# Variants of a helical minibinder against ribosomal protein bS20

A tyrosine flanked by arginines and leucines was the landmark of this site on bS20, a protein of the bacterial small ribosomal subunit. All structures and binding outcomes described here were predicted by computation, and none was measured at the bench.

Target sequence: MANHLSALKRARQTTKRTATNRANTSSLRTQLRVLRETLEKGDKAAAEQIYRQTVSALDKAIQKGTLHENTASRYKSRLGKRVSAIK

Starting binder, 68 residues: EELEALEAKLLTQMELIKAAIRYMLEQVVEEDGRGGEARAQDERDIDNIMEVLEEMLREQIAAALASQ

Co-folded model of the target and the binder:
């Protein structure tokens, strides 16, 4: 649970190229805060874009057999409701 | 070369997309308020979704770099 968000703050991604990933931790934290605030503040276009990408990933996971269609439908419905509520 | 700058930008964008999607999925799990095994299954499902998403995004990044 906390692992998911904390992992983004402390990216442990193994990479052969160092510059981007090492700078990513500080810049990523700032950009993540801005992104979360944008979604909470009601930037509907940004939220809709993220929603579409989420649906793509859900559909792909169904095709690969790693996610049940009913679970994907529940996630799509709940996320769609959240995005629609953005003023 | 400019390819290094493009790769860095795309990798940063990938991390932002991953974080946004995980955040939104975790909000669904929190709203459901389910505990125990149901919660554990949701966490496993989210992990699976994130693995698929990263694979999709890394393929897109590789294609974008190859087209330059």
């Amino acid at each position: 649970m906390a692992n998911h968000l904390s992992a983004l703050k402390r990216a442990r991604q193994t990479t052969k190229r160092t510059a981007t990933n090492r700078a990513n931790t500080s810049s990523l934290r700032t950009q993540l805060r801005v992104l979360r605030e944008t979604l909470e503040k009601g930037d509907k276009a940004a939220a809709e874009q993220i929603y579409r990408q989420t649906v793509s990933a859900l559909d792909k996971a169904i095709q690969k057999g790693t996610l049940h269609e009913n679970t994907a439908s529940r996630y799509k419905s709940r996320l769609g409701k959240r995005v629609s509520a953005i003023k | 070369e400019e390819l290094e700058a493009l790769e860095a930008k795309l990798l940063t964008q990938m991390e932002l997309i991953k974080a946004a999607i995980r955040y939104m999925l975790e909000q669904v799990v929190e709203e459901d308020g389910r505990g125990g095994e149901a919660r554990a299954q949701d966490e496993r499902d989210i992990d699976n979704i994130m693995e698929v998403l990263e694979e999709m995004l890394r393929e897109q990044i590789a294609a974008a770099l190859a087209s330059q």

The binder laid two helices against the target. Its L25, V28, D42 and I49 gathered around that tyrosine, Y75, while its acidic side chains paired with target K64, R74, R78 and R82. Each trial was built on and compared with the template, meaning the best design up to that point.

## 1. E55->I

The model suggested that E55->I left affinity lower than before. On the binder's second helix, E55 had formed a salt bridge with target K64. Isoleucine only grazed that lysine, and the pose shifted. Losing the charge pair was the likely cost, and E55 was kept.

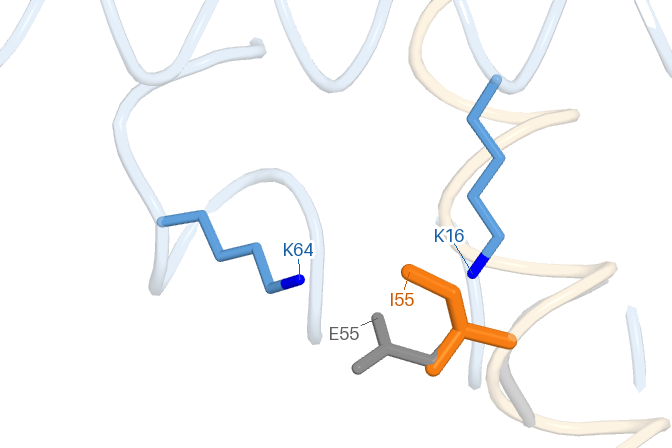
E55->I near target K16 and K64, with the old binder laid onto the new pose, the old side chain gray, the new one orange and target residues blue. Dashes in these pictures mark polar contacts in a single prediction; the text follows the consensus of the predictions, so the two can differ.

## 2. I17->T/I21->V

The predicted effect of I17->T/I21->V was to improve binding. On the first helix, I17 had rested against target Q53, and I21 against Q53 and T54. T17 scarcely reached Q53, while V21 kept the T54 contact. Smaller side chains may have sat more comfortably on this polar patch, though the trial did not separate their effects. Both entered the template.

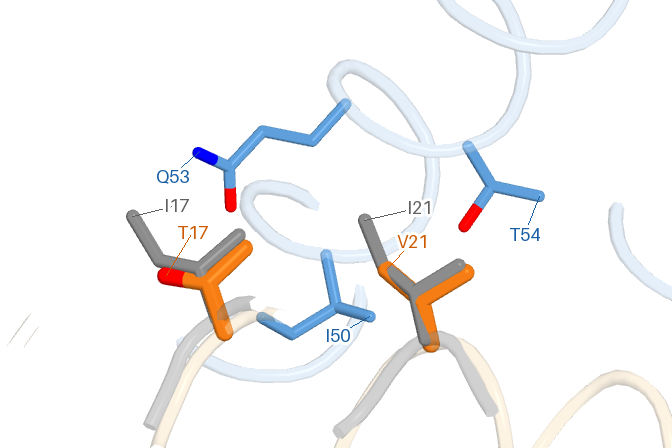
I17->T/I21->V with target I50, Q53 and T54.

## 3. T17->I/M24->F

Introducing T17->I/M24->F kept predicted affinity about where it was. Isoleucine restored packing against target Q53. Farther along the first helix, M24 had met target I50 and L79, and phenylalanine also reached L39, A47, Y51 and V83. This hydrophobic pocket apparently had room for a ring, but the pair brought no net benefit and was not kept.

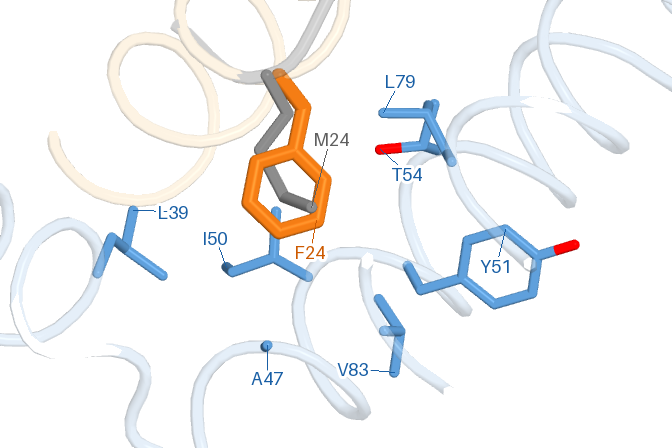
M24->F among target L39, A47, I50, Y51, T54, L79 and V83.

## 4. D42->W

With D42->W, the binder was predicted to underperform the template. D42, on the second helix, had made a salt bridge to target R74 and a hydrogen bond to Y75. Tryptophan made neither and only brushed Y75, suggesting that bulk was a poor substitute for a well-placed carboxylate. D42 stayed.

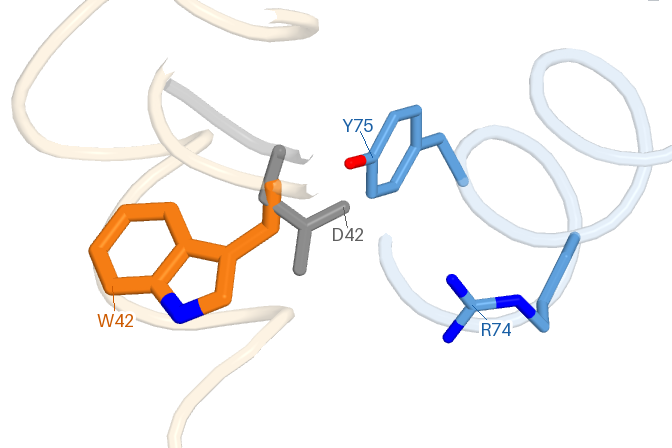
D42->W beside target R74 and Y75.

## 5. E4->Q

E4->Q came out level with the template in the calculation. Near the start of the first helix, E4 had made only glancing contact with target K16, and glutamine had no lasting partner. The charge seemed to contribute little at this edge, and the template was unchanged.

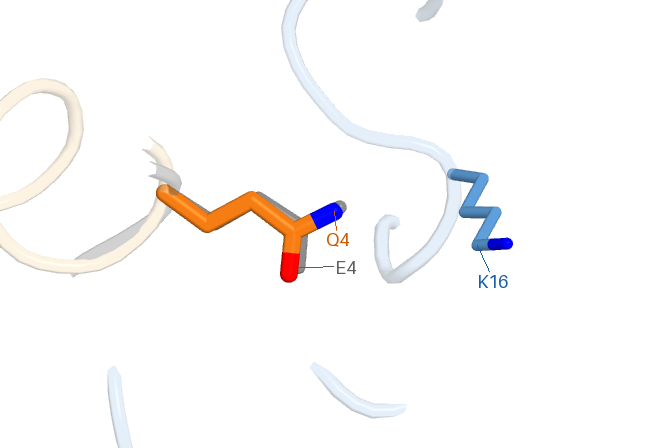
E4->Q with target K16.

## 6. L25->Y/D45->E

For L25->Y/D45->E, the computed result was a large loss of binding. On the first helix, L25 had packed against target T54 and Y75. Tyrosine left Y75, hydrogen-bonded to the T54 backbone and lay against T54, L58 and L79. On the second helix, D45 had leaned on target L67, whereas glutamate only skimmed L67, T71 and Y75.

Elsewhere, binder M24 lost target I50 and binder I49 gained target A57. The larger side chains may have disturbed the fit around Y75, but the blame could not be divided between them. Neither was kept.

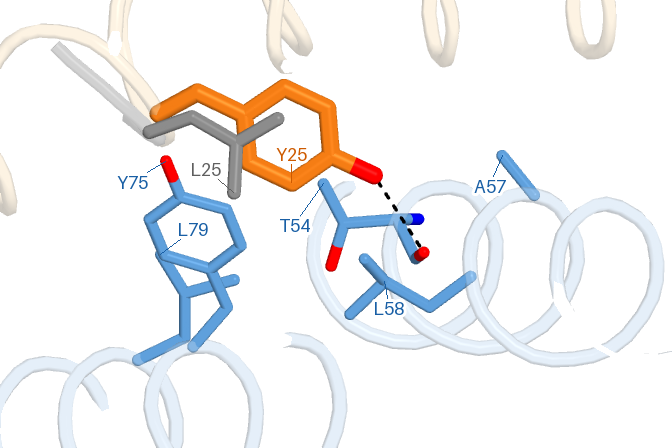
L25->Y among target T54, A57, L58, Y75 and L79.

## 7. I49->N

According to the model, I49->N lowered affinity. From the second helix, I49 had nestled against target L58, L67 and Y75. Asparagine met A57 and L58 and hydrogen-bonded to the L58 backbone, while binder L16 picked up target L35. These gains apparently did not repay the lost hydrophobic packing with L67 and Y75, so I49 remained.

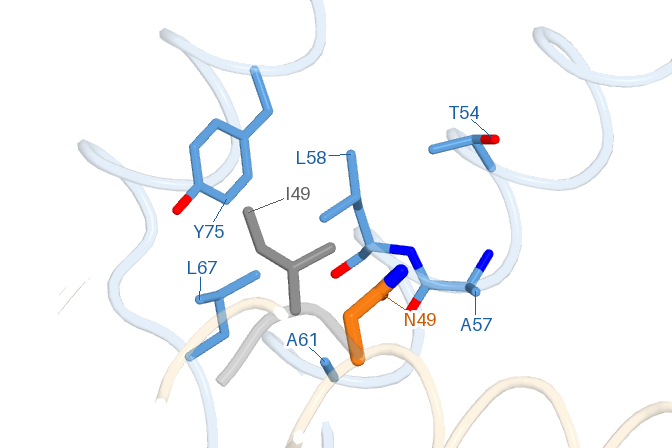
I49->N with target T54, A57, L58, A61, L67 and Y75.

## 8. T17->I

On its own, T17->I did essentially nothing to predicted binding. A faint contact with target Q53 became full packing, and binder L16 gained target L35. Because this variant differed from the starting binder only by V21, it pointed to I21->V as the main source of the gain in trial 2. The template retained T17.

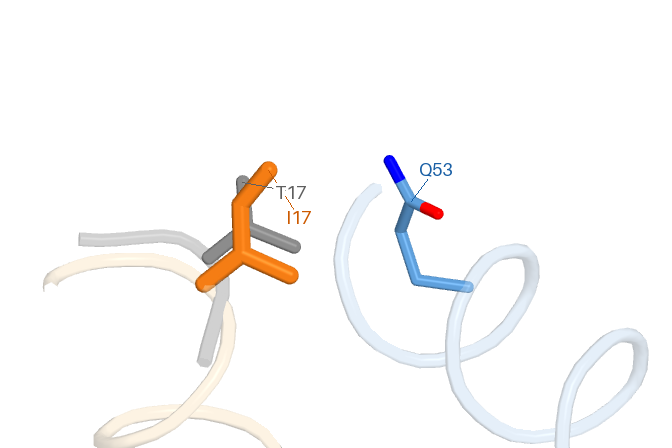
T17->I beside target Q53.

## 9. V52->W

Introducing V52->W preserved the modelled affinity. On the second helix, V52 had lain against target K60 and A61. Tryptophan kept those contacts, reached K64 and hydrogen-bonded to T66. Binder L16 and N48 gained contacts with target L35 and T66, respectively, but binder M24 lost target I50 and binder E55 lost its salt bridge to K64. Gains and losses may have cancelled, and V52 stayed.

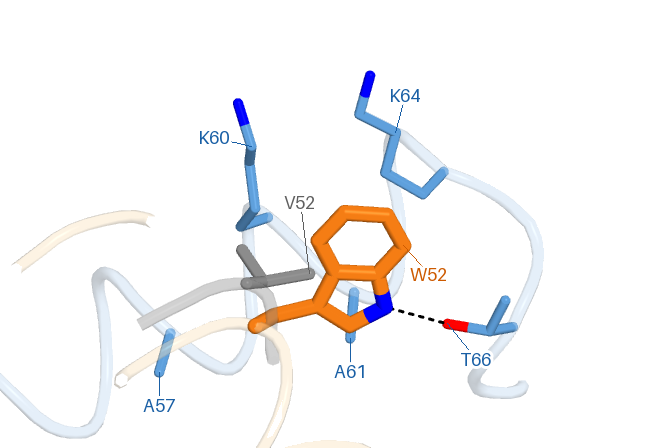
V52->W among target A57, K60, A61, K64 and T66.

## 10. E55->D

The E55->D binder was predicted to perform like the template, which kept E55. Although shorter, aspartate still formed the salt bridge to target K64. Set beside the isoleucine of trial 1, this suggested that negative charge mattered more here than side-chain length.

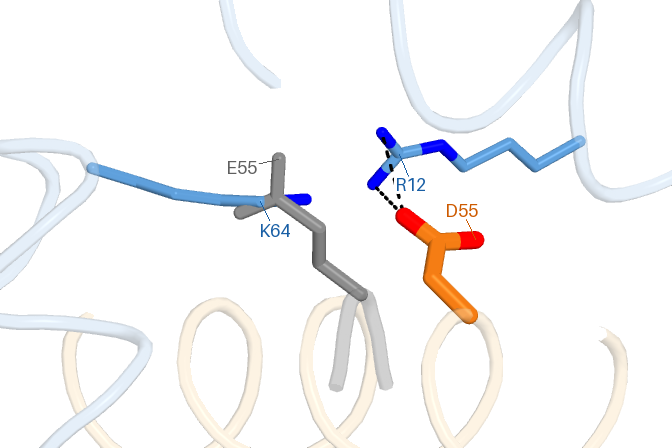
E55->D with target R12 and K64.

## 11. M24->Y

M24->Y finished even with the template in predicted binding. Tyrosine retained methionine's contacts with target I50 and L79 and added L39, A47 and R82. As with phenylalanine, the pocket seemed to accept an aromatic ring without rewarding it. Methionine was carried forward.

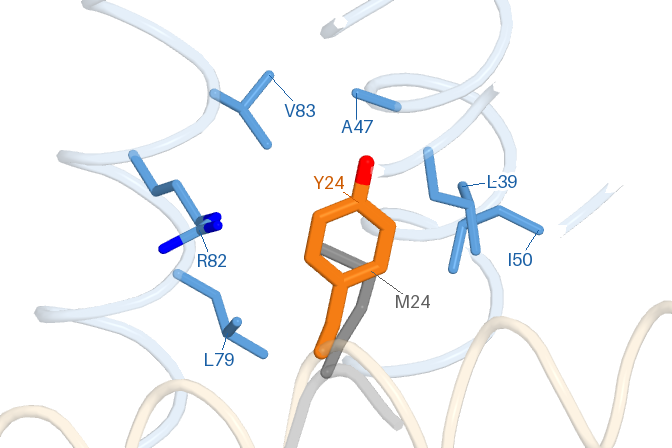
M24->Y among target L39, A47, I50, L79, R82 and V83.

## 12. E31->D

For E31->D, computed binding was on a par with the template. Late in the first helix, glutamate and aspartate each formed a salt bridge to target R82, whose long, flexible side chain could probably accommodate either. E31 was retained.

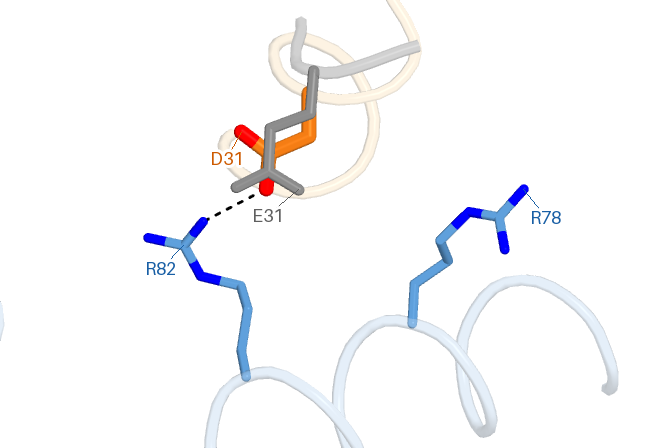
E31->D beside target R78 and R82.

## 13. R34->Y

The model indicated that R34->Y left affinity about where it was. In the binder's loop, R34 had placed a positive charge near target R74. Tyrosine removed that charge and made only slight contact with R74. Any repulsion may have been weak to begin with, and the mutation was not adopted.

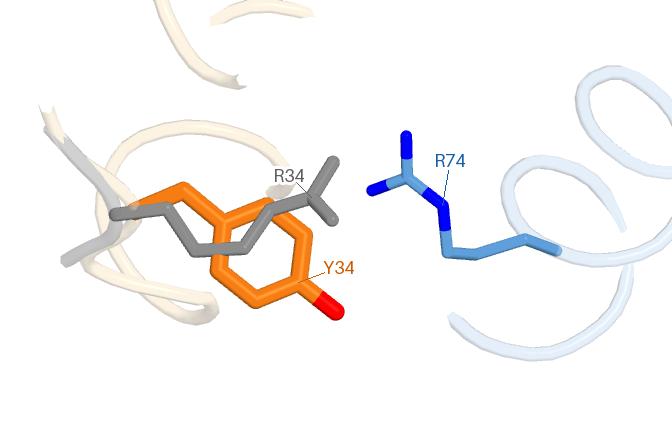
R34->Y with target R74.

## 14. E31->R/L53->E

The predicted effect of E31->R/L53->E was to reduce binding. Arginine at binder position 31 lost the salt bridge to target R82 and found no stable partner. On the second helix, E53 still met target A57 as leucine had, but set a charge beside a nonpolar side chain.

Binder D32 also lost its salt bridge to target R74, and binder V28 lost target Y75 while gaining a backbone hydrogen bond to R78. Either mutation could have contributed, and neither was kept.

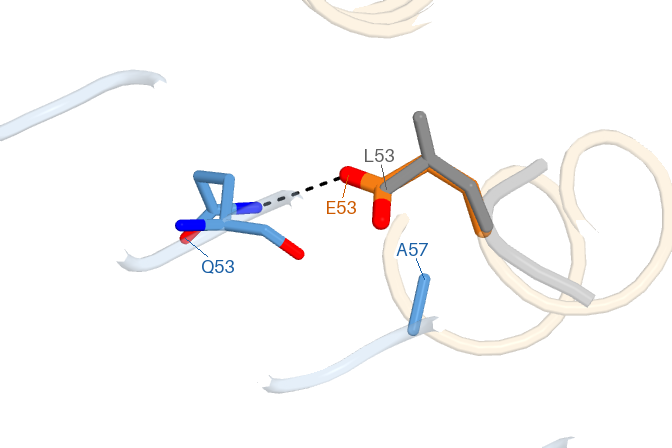
L53->E beside target Q53 and A57.

## 15. L11->E/N48->R

Introducing L11->E/N48->R maintained predicted affinity. Position 11, on the first helix, had no persistent target contact in either form. On the second helix, N48 had hydrogen-bonded to the backbone of target T66, which arginine merely grazed. That bond appeared dispensable, and the template stood.

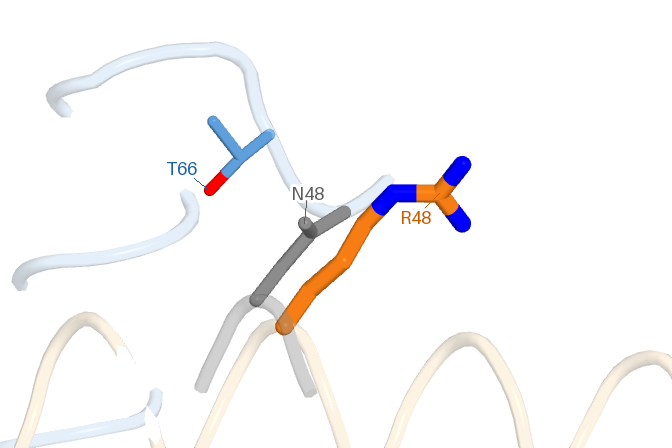
N48->R with target T66.

## 16. L16->V/D45->T

With L16->V/D45->T, the modelled binder fell short of the template. On the first helix, L16 had spanned target L28, Q31 and L32, but the shorter valine reached only Q31. Threonine replaced the packing of D45 against target L67 with marginal contacts to L67, T71 and Y75. Lost hydrophobic reach was a plausible cause, though D45 had also been replaced in the loss of trial 6. Both original residues stayed.

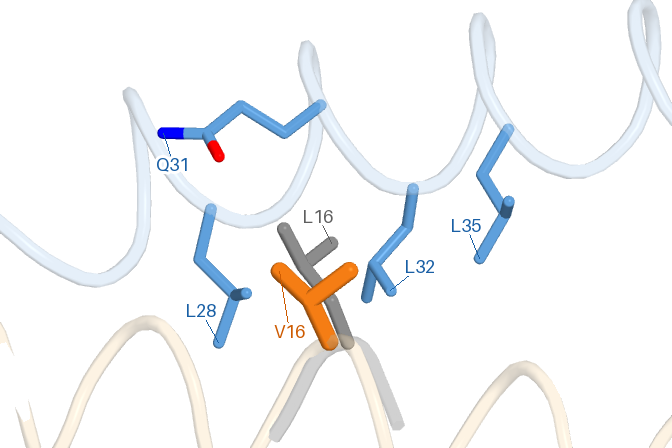
L16->V with target L28, Q31, L32 and L35.

## 17. I46->W

I46->W came out behind the template in the prediction. I46, on the second helix, had hardly touched target Y75, and tryptophan formed a hydrogen bond to it. Binder N48 gained packing against target T66, but binder L25 lost target T54. The large ring may have unsettled nearby packing by more than its bond was worth, and I46 was kept.

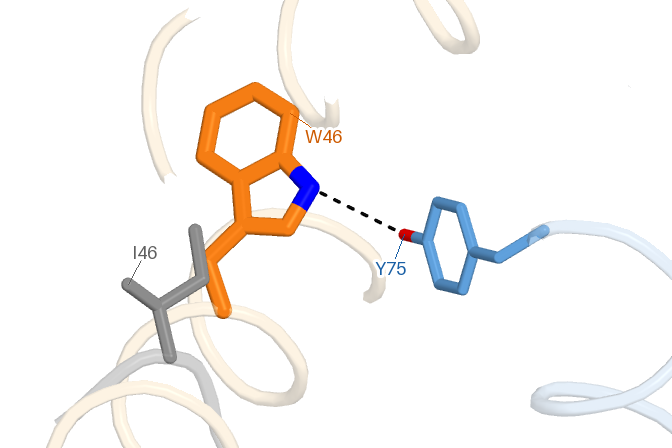
I46->W beside target Y75.

## 18. E1->S

For E1->S, the computed result was a gain in binding over the template. Neither glutamate nor serine at the binder's N-terminus made sustained contact with the target, so the contacts did not explain the result. S1 joined T17 and V21 in the template.

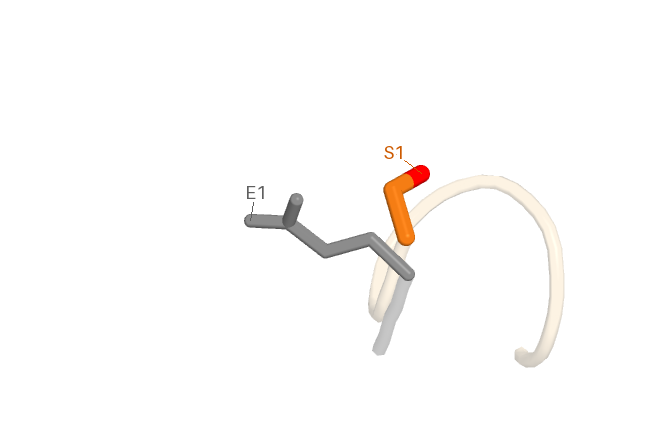
E1->S, with no target residue close enough to be drawn.

## 19. A20->G

The model suggested that A20->G raised affinity. On the first helix, A20 had pressed against target L35 and I50, whereas glycine only lightly touched L35, L39 and I50. Binder V21 gained packing against target Q53. Glycine usually costs helix stability, but removing the methyl group may have let this stretch settle better against the target. The mutation was kept.

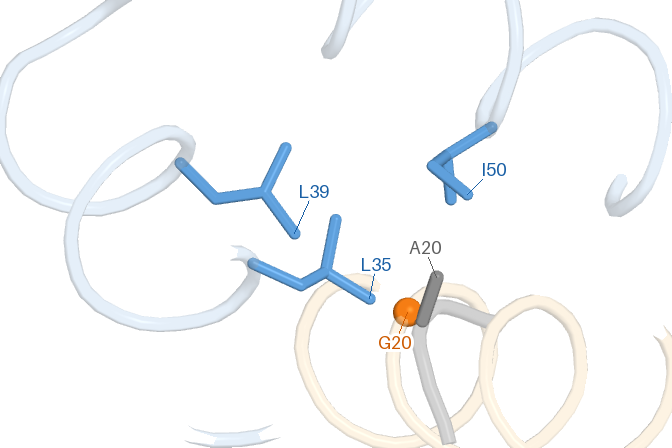
A20->G with target L35, L39 and I50.

## The final design

The best design of the series carried E1->S/I17->T/A20->G/I21->V. It ranked far above the starting binder in predicted binding, and its interface was modelled with confidence.

Final sequence: SELEALEAKLLTQMELTKAGVRYMLEQVVEEDGRGGEARAQDERDIDNIMEVLEEMLREQIAAALASQ

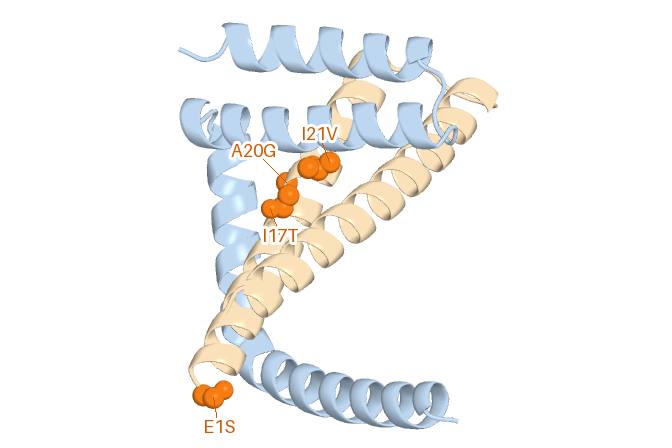
The whole final complex, with the target pale blue, the binder pale orange and the side chains that differ from the start as orange spheres.

## What this target wanted from a binder

The predictions favored an aliphatic core, with binder L25, V28 and I49 around target Y75, and L16 reaching toward target L32. Around that core they favored acids facing the target's basic residues: binder D42 with R74, D32 with R74 and R78, and either glutamate or aspartate at positions 31 and 55, with R82 and K64 respectively. The case for V28 and D32 rested on contacts alone, since neither was mutated.

Small side chains were preferred where the first helix crossed target I50, Q53 and T54, namely glycine at binder position 20 and probably valine at 21. Binder position 17 accepted threonine or isoleucine, and positions 24 and 52 took aromatic rings without benefit. Serine was favored at position 1, for no reason visible at the interface.

The predictions argued against replacing binder D42 or E55 with a hydrophobic residue, making I49 polar, or putting tryptophan at position 46. They also disfavored E31->R/L53->E, L16->V/D45->T and, most strongly, L25->Y/D45->E, each judged only as a pair. Overall, they favored preserving the packing around target Y75 and the surrounding charge pairs over adding bulk or new hydrogen bonds.